Substitutions in a minibinder against a Bacillus thermonuclease family protein

The binder covered a surface of its target, a Bacillus thermonuclease family protein, made of an exposed strand, a proline-containing loop and the face of a helix. Substitutions in this 80-residue minibinder were tried in turn on the best design so far, called the template. All structures were modeled, and every verdict on binding was a prediction drawn from them, not a measurement.

Target sequence: MISAEVVNVVDGDTIDVRLKSGKQERVRFILVDTPETVHPKKGEEPFGREASDFTKKTLSGQKVDLKLGVQERDKYGRLLAYVYLKDGTMINELLLQKGLARVAVFPPNTEFVDQFWTSRTKPKKNIREYGVSKNRPRLV

Starting binder: MPEFASDPEVRAALRLIRADPTLRRPLRRMFEADPDALVKIELPDGSSVTFSAEGDTVVAEVSDGSRFEFSRADFLAFLQ

In silico complex, binder last:
């Protein structure tokens, strides 16, 4: 694993880190896709801000360990990684468990697909209802 | 080659899924069990295909905006 410090949260599934060498890298989380925080035509997607805020709260200023995928970079040069907090928590899986991300597969980086799918299915029933914008009464 | 899918990007995604049991088996299980199953497959050229369950239909949406529909039964049979 590679030790790094989180220096910026780009969105719910993407961060910037500084490596021990001092090099700054952009990291894309393997197996997860969070909604966009800003959409050019419709603005912020319903759950994009919530996922981004969670990743910021969890990772900002933290030291993390990166487990790179078999394919270590995407076509944009981003590192492809499973990202671990120092307590052993994997943010990739945590986002899925919280209902803040969907499974997105980047072959050949497939090591945890079954585990992530199982974790995702377990915790939620009504993923759309966790949004903060719904506060008016509905018929009960 | 699956007859239910003619689009090159959709066929490429299906080929990748079928070729990798660590992907194929969990995806088959997901689409069998979850009526709202959704997965995005990233292709080497940077395009992507999103498969989503909609009742007895699977919708494949390519990153270029193209949209294709085929039977959920055919999709599951292809994944065996």
């Amino acid at each position: 694993m590679i030790s790094a410090e989180v220096v910026n949260v780009v969105d719910g599934d993407t961060i910037d880190v500084r490596l021990k060498s001092g090099k700054q890298e952009r990291v894309r989380f393997i197996l997860v896709d969070t909604p966009e925080t800003v959409h050019p035509k419709k603005g912020e997607e319903p759950f994009g801000r919530e996922a981004s805020d969670f990743t910021k709260k969890t990772l900002s200023g933290q030291k993390v360990d990166l487990k790179l995928g078999v394919q270590e970079r995407d076509k944009y040069g981003r590192l492809l990684a499973y990202v671990y907090l120092k307590d052993g928590t994997m943010i990739n899986e945590l986002l899925l468990q919280k209902g803040l991300a969907r499974v997105a597969v980047f072959p050949p980086n497939t090591e945890f697909v079954d585990q992530f799918w199982t974790s995702r299915t377990k915790p939620k029933k009504n993923i759309r209802e966790y949004g903060v914008s719904k506060n008016r009464p509905r018929l009960v | 080659m699956p007859e239910f899918a003619s689009d090159p990007e959709v066929r490429a995604a299906l080929r990748l899924i079928r070729a990798d049991p660590t992907l194929r088996r969990p995806l088959r299980r997901m689409f069998e069990a979850d009526p709202d199953a959704l997965v995005k497959i990233e292709l080497p050229d940077g395009s992507s295909v999103t498969f989503s369950a909609e009742g007895d239909t699977v919708v494949a949406e390519v990153s270029d905006g193209s949209r294709f529909e085929f039977s959920r039964a055919d999709f599951l049979a292809f994944l065996q």

At the start, binder Lys40 and Glu42, in the first strand, paired with the backbone of target Val103 and Val105. The binder's second helix lay across target Thr110, Val113, Asp114 and Trp117.

The first variant was L23Y+D34R. Leu23, in the second helix, had rested against target Val105 and Thr110, while loop residue Asp34 had touched target Trp117 and formed a salt bridge with Arg120. The variant was a weaker predicted binder than the template and could not be placed reliably. Crowding by tyrosine or repulsion between arginines may have contributed.

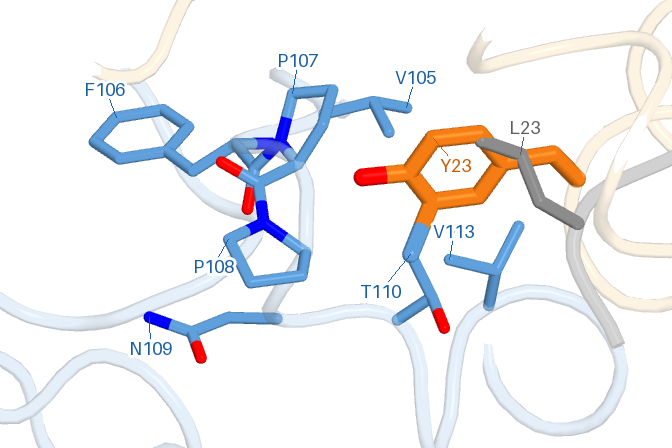
L23Y near target Val105, Pro107 and Thr110, with the old side chain gray, the new one orange and target residues blue. The close-ups each come from a single predicted structure, whose polar contacts are dashed; the text goes by what most predictions agree on, which may be fewer bonds.

D45E lengthened a binder loop residue that had a backbone hydrogen bond with target Lys75. In the model it behaved as an equivalent of the template, which was retained. Glu45 only grazed that lysine, suggesting that the bond contributed little.

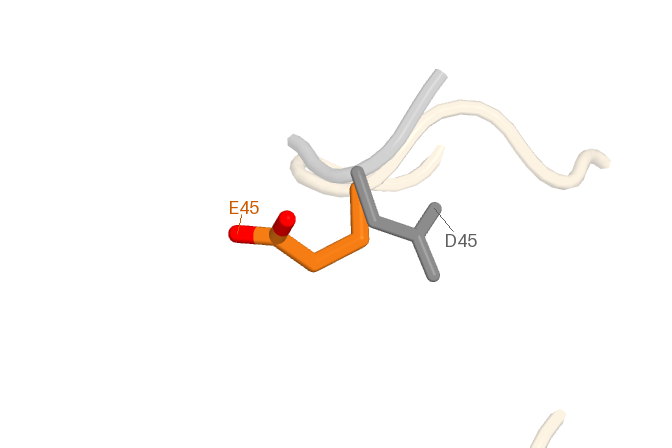
D45E, with no target residue close enough to be drawn.

D34V+L38W replaced Asp34, the partner of target Trp117 and Arg120, and first-strand Leu38, which lay against target Arg102. Under these substitutions the interface was predicted to weaken. No dependable binding arrangement emerged, so a lost salt bridge and the bulk of tryptophan were only possible causes.

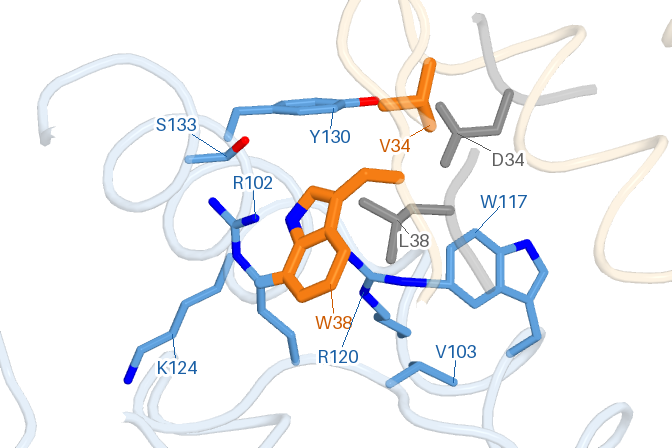
D34V+L38W near target Arg102, Trp117 and Arg120.

D20H was tried in a binder loop, where Asp20 had hydrogen-bonded to target Thr110. Binding held steady, per the model, and the template stayed. His20 leaned on target Pro107 and Pro108, while binder Ile41 left Pro107 and binder Glu42 gained contact with target Val105. Ring packing plausibly made up for the missing bond.

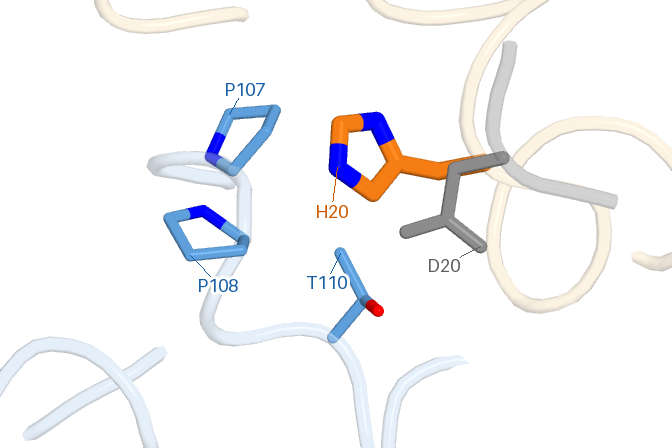
D20H beside target Pro107, Pro108 and Thr110.

T22K changed a second-helix threonine that also hydrogen-bonded to target Thr110. The substitution strengthened predicted binding and entered the template. Lys22 and binder Asp20 now both packed against that target threonine, and binder Glu42 against target Val105. The longer side chain may have seated the helix better, and its charge may have suited nearby target Glu111, although no salt bridge appeared.

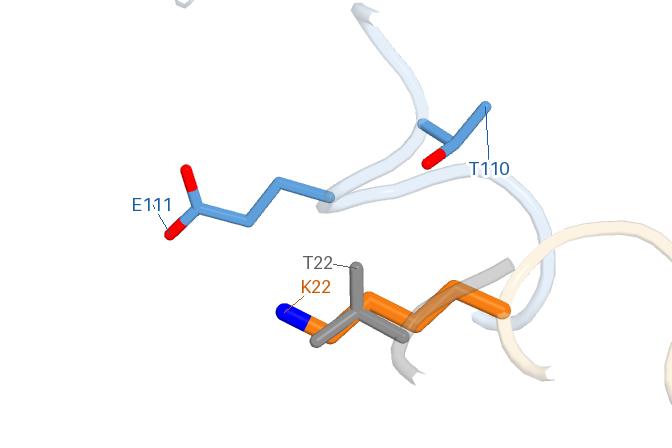
T22K beside target Thr110 and Glu111.

P26N replaced a second-helix proline that sat against target Val113 and Asp114. This variant was expected to be a weaker binder, and its position on the target was uncertain. The compact, nonpolar ring probably offered a fit that asparagine could not.

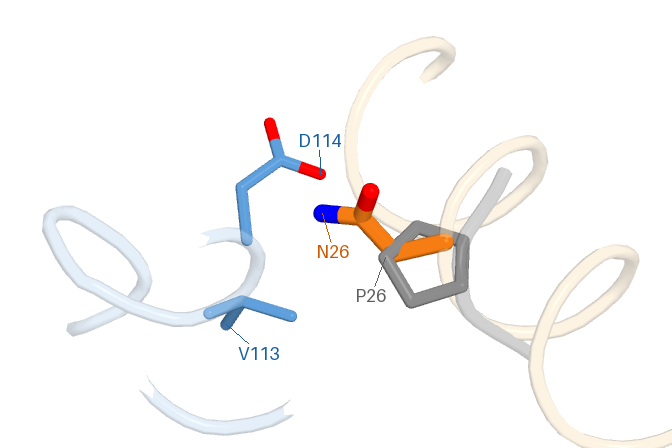
P26N beside target Val113 and Asp114.

D20E+D36R altered two binder loop residues: Asp20, bonded to target Thr110, and Asp36, which had no stable partner. The variant behaved as a compromised binder in the model. Glu20 only brushed target Thr110, Arg36 skimmed target Tyr130 and Ser133, and the binder shifted, bringing its Met30 against target Arg120. Loss of the hydrogen bond was a plausible cause, though neither substitution was tested alone.

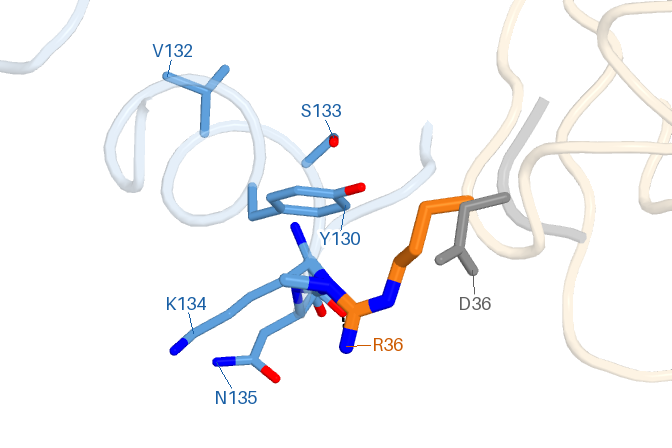
D36R near target Tyr130, Ser133 and Lys134.

E42L changed a first-strand residue that paired with the backbone of target Val105 and touched both it and Phe106. The computed interface became neither stronger nor weaker, and the template kept glutamate. Leu42 preserved those contacts, although binder Lys40 lost its backbone bond to target Val103. Backbone pairing and packing, which either side chain allowed, apparently sufficed here.

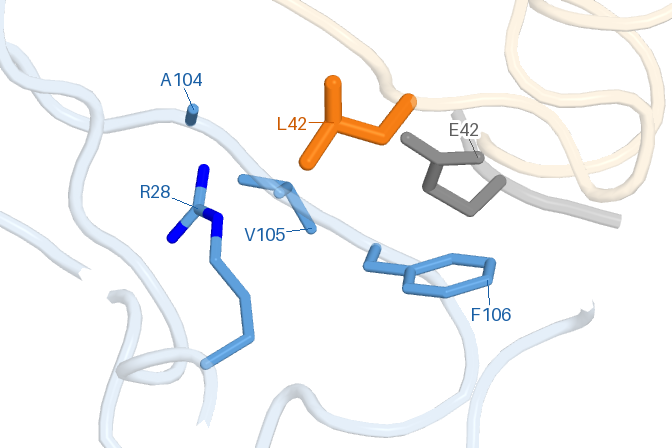
E42L near target Arg28, Val105 and Phe106.

D20S+K22E was tried at the loop and helix positions that both contacted target Thr110. Modeled binding dropped. Ser20 held no lasting contact, and Glu22 scarcely reached target Thr110 and Val113. Binder Glu42 gained a salt bridge to target Arg28, but the strand lost packing against target Val105 and Pro107, and binder Lys40 approached the like charge of target Arg102. A looser hold around Thr110 may have unsettled the rest.

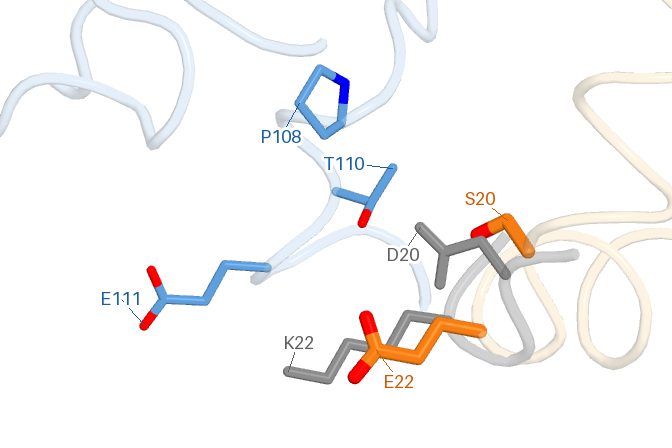
D20S+K22E near target Pro108, Thr110 and Glu111.

K40N+E54M involved two binder strands. Lys40 had a salt bridge to target Asp33, packing against Ala104 and backbone bonds to Val103 and Val105, while second-strand Glu54 had no regular contact. The pair weakened predicted binding. Asn40 kept only the Ala104 and Val105 contacts, and Met54 found none. The binder moved, placing its Arg67 against target Pro137 and near Arg138, a possibly unfavorable meeting of positive charges.

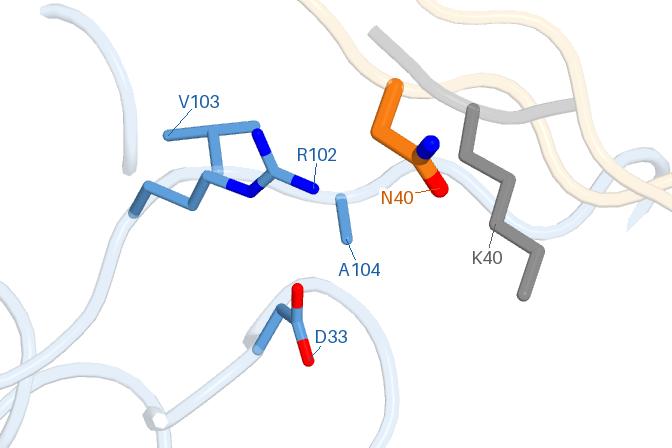
K40N near target Asp33, Val103 and Ala104.

P26I returned to the helical proline facing target Val113 and Asp114. It gave a weaker predicted binder. Ile26 touched target Asp114 and Trp117 instead, while binder Asp20 and Glu42 lost packing and binder Lys40 lost a backbone bond. Since polar and hydrophobic replacements both fared worse, proline's shape seemed to matter.

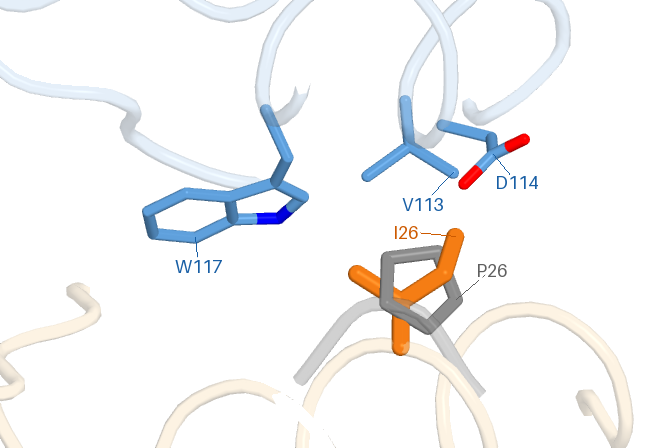
P26I beside target Val113, Asp114 and Trp117.

D20T replaced only the loop aspartate bonded to target Thr110. The variant behaved as a poorer binder in the model. Thr20 hardly met that residue, the binder shifted, and its Ile41 came away from target Pro107. Unlike histidine, threonine apparently gave up the hydrogen bond without supplying packing in return.

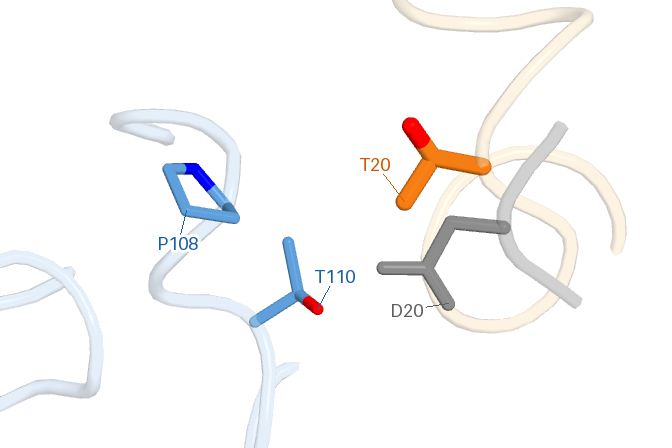
D20T beside target Pro108 and Thr110.

L23I+E54R changed helical Leu23, which lay against target Val105 and Thr110, and the unengaged second-strand Glu54. Under this pair the predicted interface became weaker. Ile23 kept both contacts and added target Pro107, while Arg54 grazed target Val132. The contacts did not explain the decline, though isoleucine generally suits helices less well than leucine.

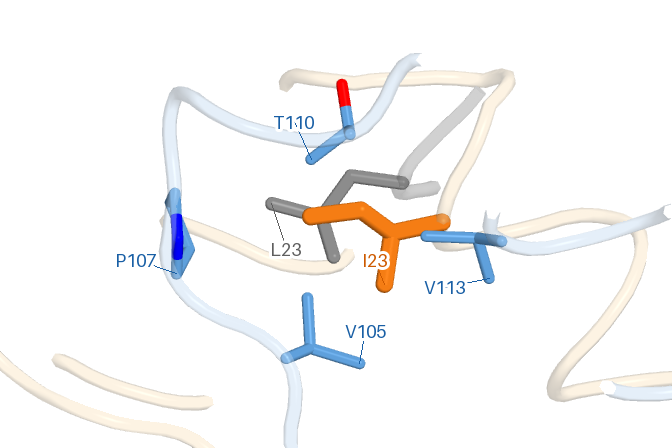
L23I among target Val105, Pro107, Thr110 and Val113.

D36E was tried at a binder loop position without a steady partner. Predicted binding stayed level, and the substitution was not kept. Glu36 reached target Lys125, packing against it and forming a salt bridge. That pairing may only have repaid the cost of taking both charges away from water.

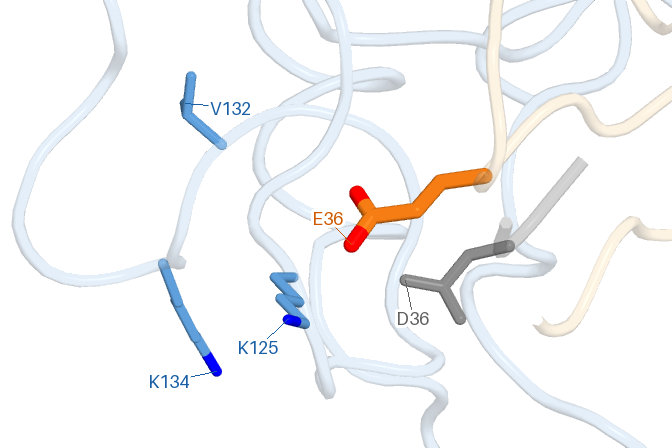
D36E near target Lys125, Val132 and Lys134.

L38D+T50D put aspartates on two binder strands. Leu38 had been only skimming target Arg102, and Thr50 had no consistent contact. The pair greatly strengthened predicted binding and joined the template. Both aspartates formed salt bridges with target Arg102, and binder Glu42 exchanged packing against target Val105 for a salt bridge to Arg28. Arginine can engage two carboxylates at once, which probably explained the gain, though their shares were not separated.

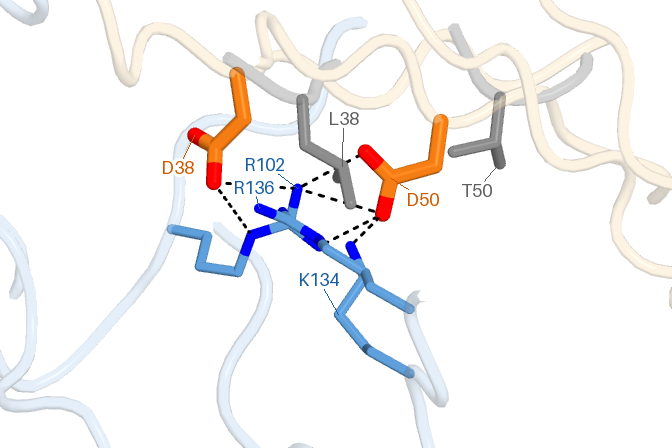
L38D+T50D near target Arg102, Lys134 and Arg136.

K40L replaced the strand lysine that bridged to target Asp33 and ran alongside target Val103 to Val105. It was an equally effective binder by prediction, so lysine stayed. Leu40 packed against target Arg102 and Ala104 and kept the backbone bond to Val105. The added packing may have offset the lost salt bridge and Val103 bond.

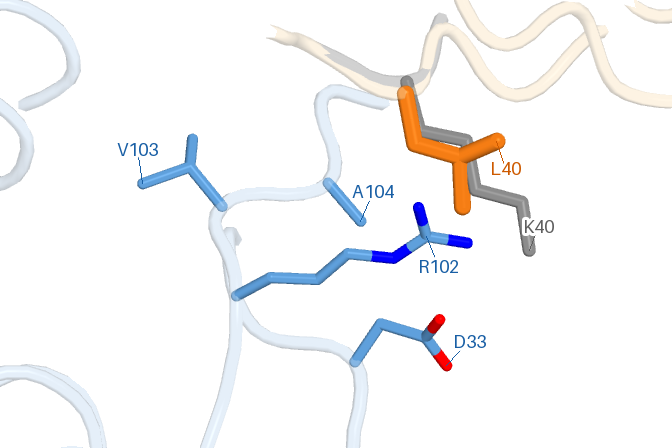
K40L near target Asp33, Arg102 and Ala104.

L23F+M30F enlarged two second-helix residues: Leu23, then against target Val105 and Val113, and Met30, against target Trp117. The variant behaved as a severely compromised binder in the model. Phe23 added target Thr110 and Trp117, and Phe30 added target Arg120, but binder Asp20 and Lys22 lost their packing on Thr110, and binder Pro26 left Val113. The rings probably propped their neighbors away from the surface.

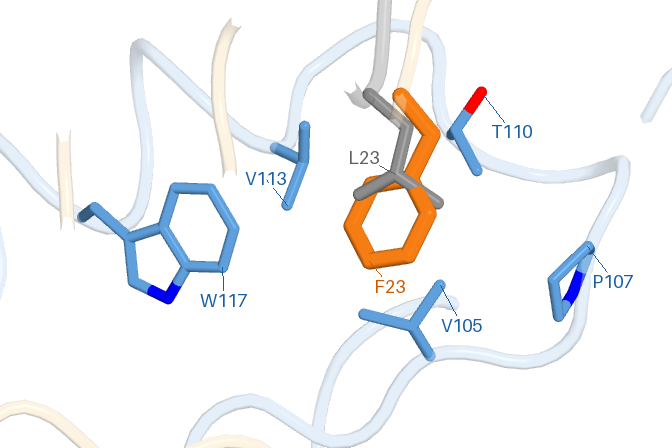
L23F among target Val105, Thr110, Val113 and Trp117.

L16F+S52Y changed first-helix Leu16, which touched target Pro107, and second-strand Ser52, which had no settled contact. The computed interface became much weaker. Phe16 still met the proline, and Tyr52 gained no partner. The contacts left this unexplained, although strain within the binder was one possibility.

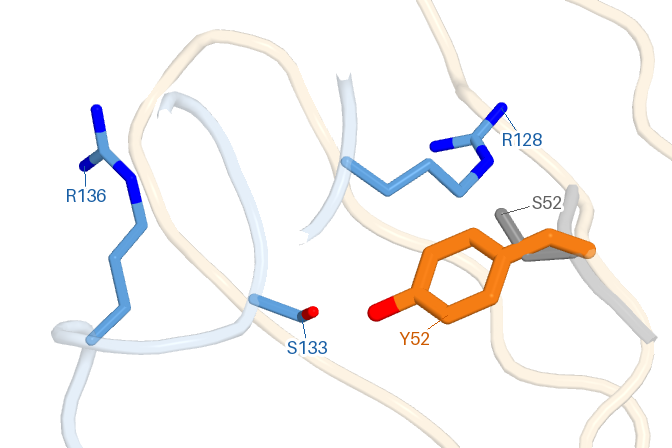
S52Y near target Arg128, Ser133 and Arg136.

A37T was tried at a binder loop alanine that just reached target Lys122. Binding rose, per the model, and the variant became the template. Thr37 hydrogen-bonded to target Arg120, which lost its salt bridge with binder Asp34, while binder Lys40 drew near target Arg102. The new hydroxyl bond seemingly outweighed both changes.

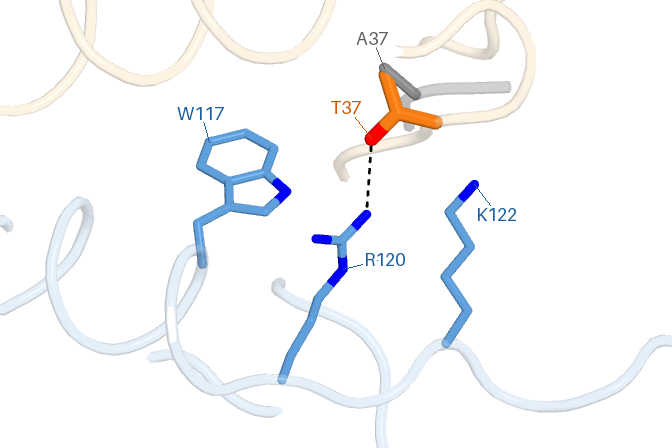
A37T near target Trp117, Arg120 and Lys122.

The best design overall carried T22K+A37T+L38D+T50D. It was predicted to bind far better than the start, with a confidently modeled interface.

Final binder: MPEFASDPEVRAALRLIRADPKLRRPLRRMFEADPDTDVKIELPDGSSVDFSAEGDTVVAEVSDGSRFEFSRADFLAFLQ

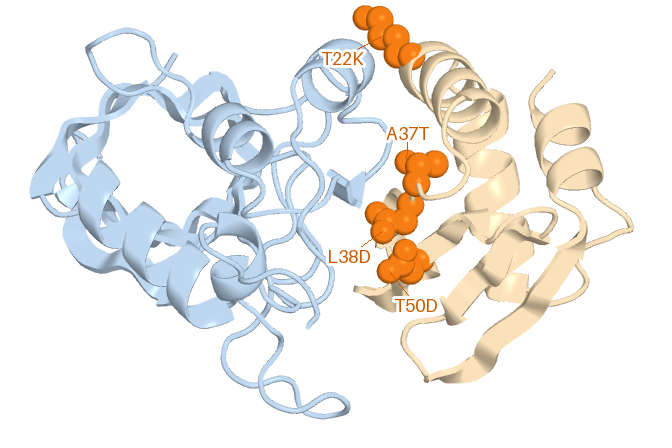
The final complex, with the target pale blue, the binder pale orange and the substituted side chains as orange spheres.

Taken together, the predictions favored a binder strand, positions 40 to 42, paired with the backbone of target Val103 and Val105, with leucine tolerated at either end. They also favored acidic side chains at binder positions 38 and 50, facing target Arg102, although only Asp50 retained a clear salt bridge in the final model. A small hydroxyl side chain at 37 suited target Arg120, while lysine at 22 and aspartate at 20 suited target Thr110.

Nonpolar packing came from side chains of modest size: binder Leu16 and Ile41 on target Pro107, Leu23 on target Val105, Pro26 on target Val113, and Leu27, Met30 and Val39 on target Trp117. Binder Arg29 added a salt bridge to target Asp114. The predictions disfavored replacing Pro26 or surrendering the Asp20 hydrogen bond without new packing. They also went against every variant that introduced phenylalanine, tyrosine or tryptophan, although each carried two substitutions. Extra contacts were no guarantee of improvement, particularly when they displaced existing ones.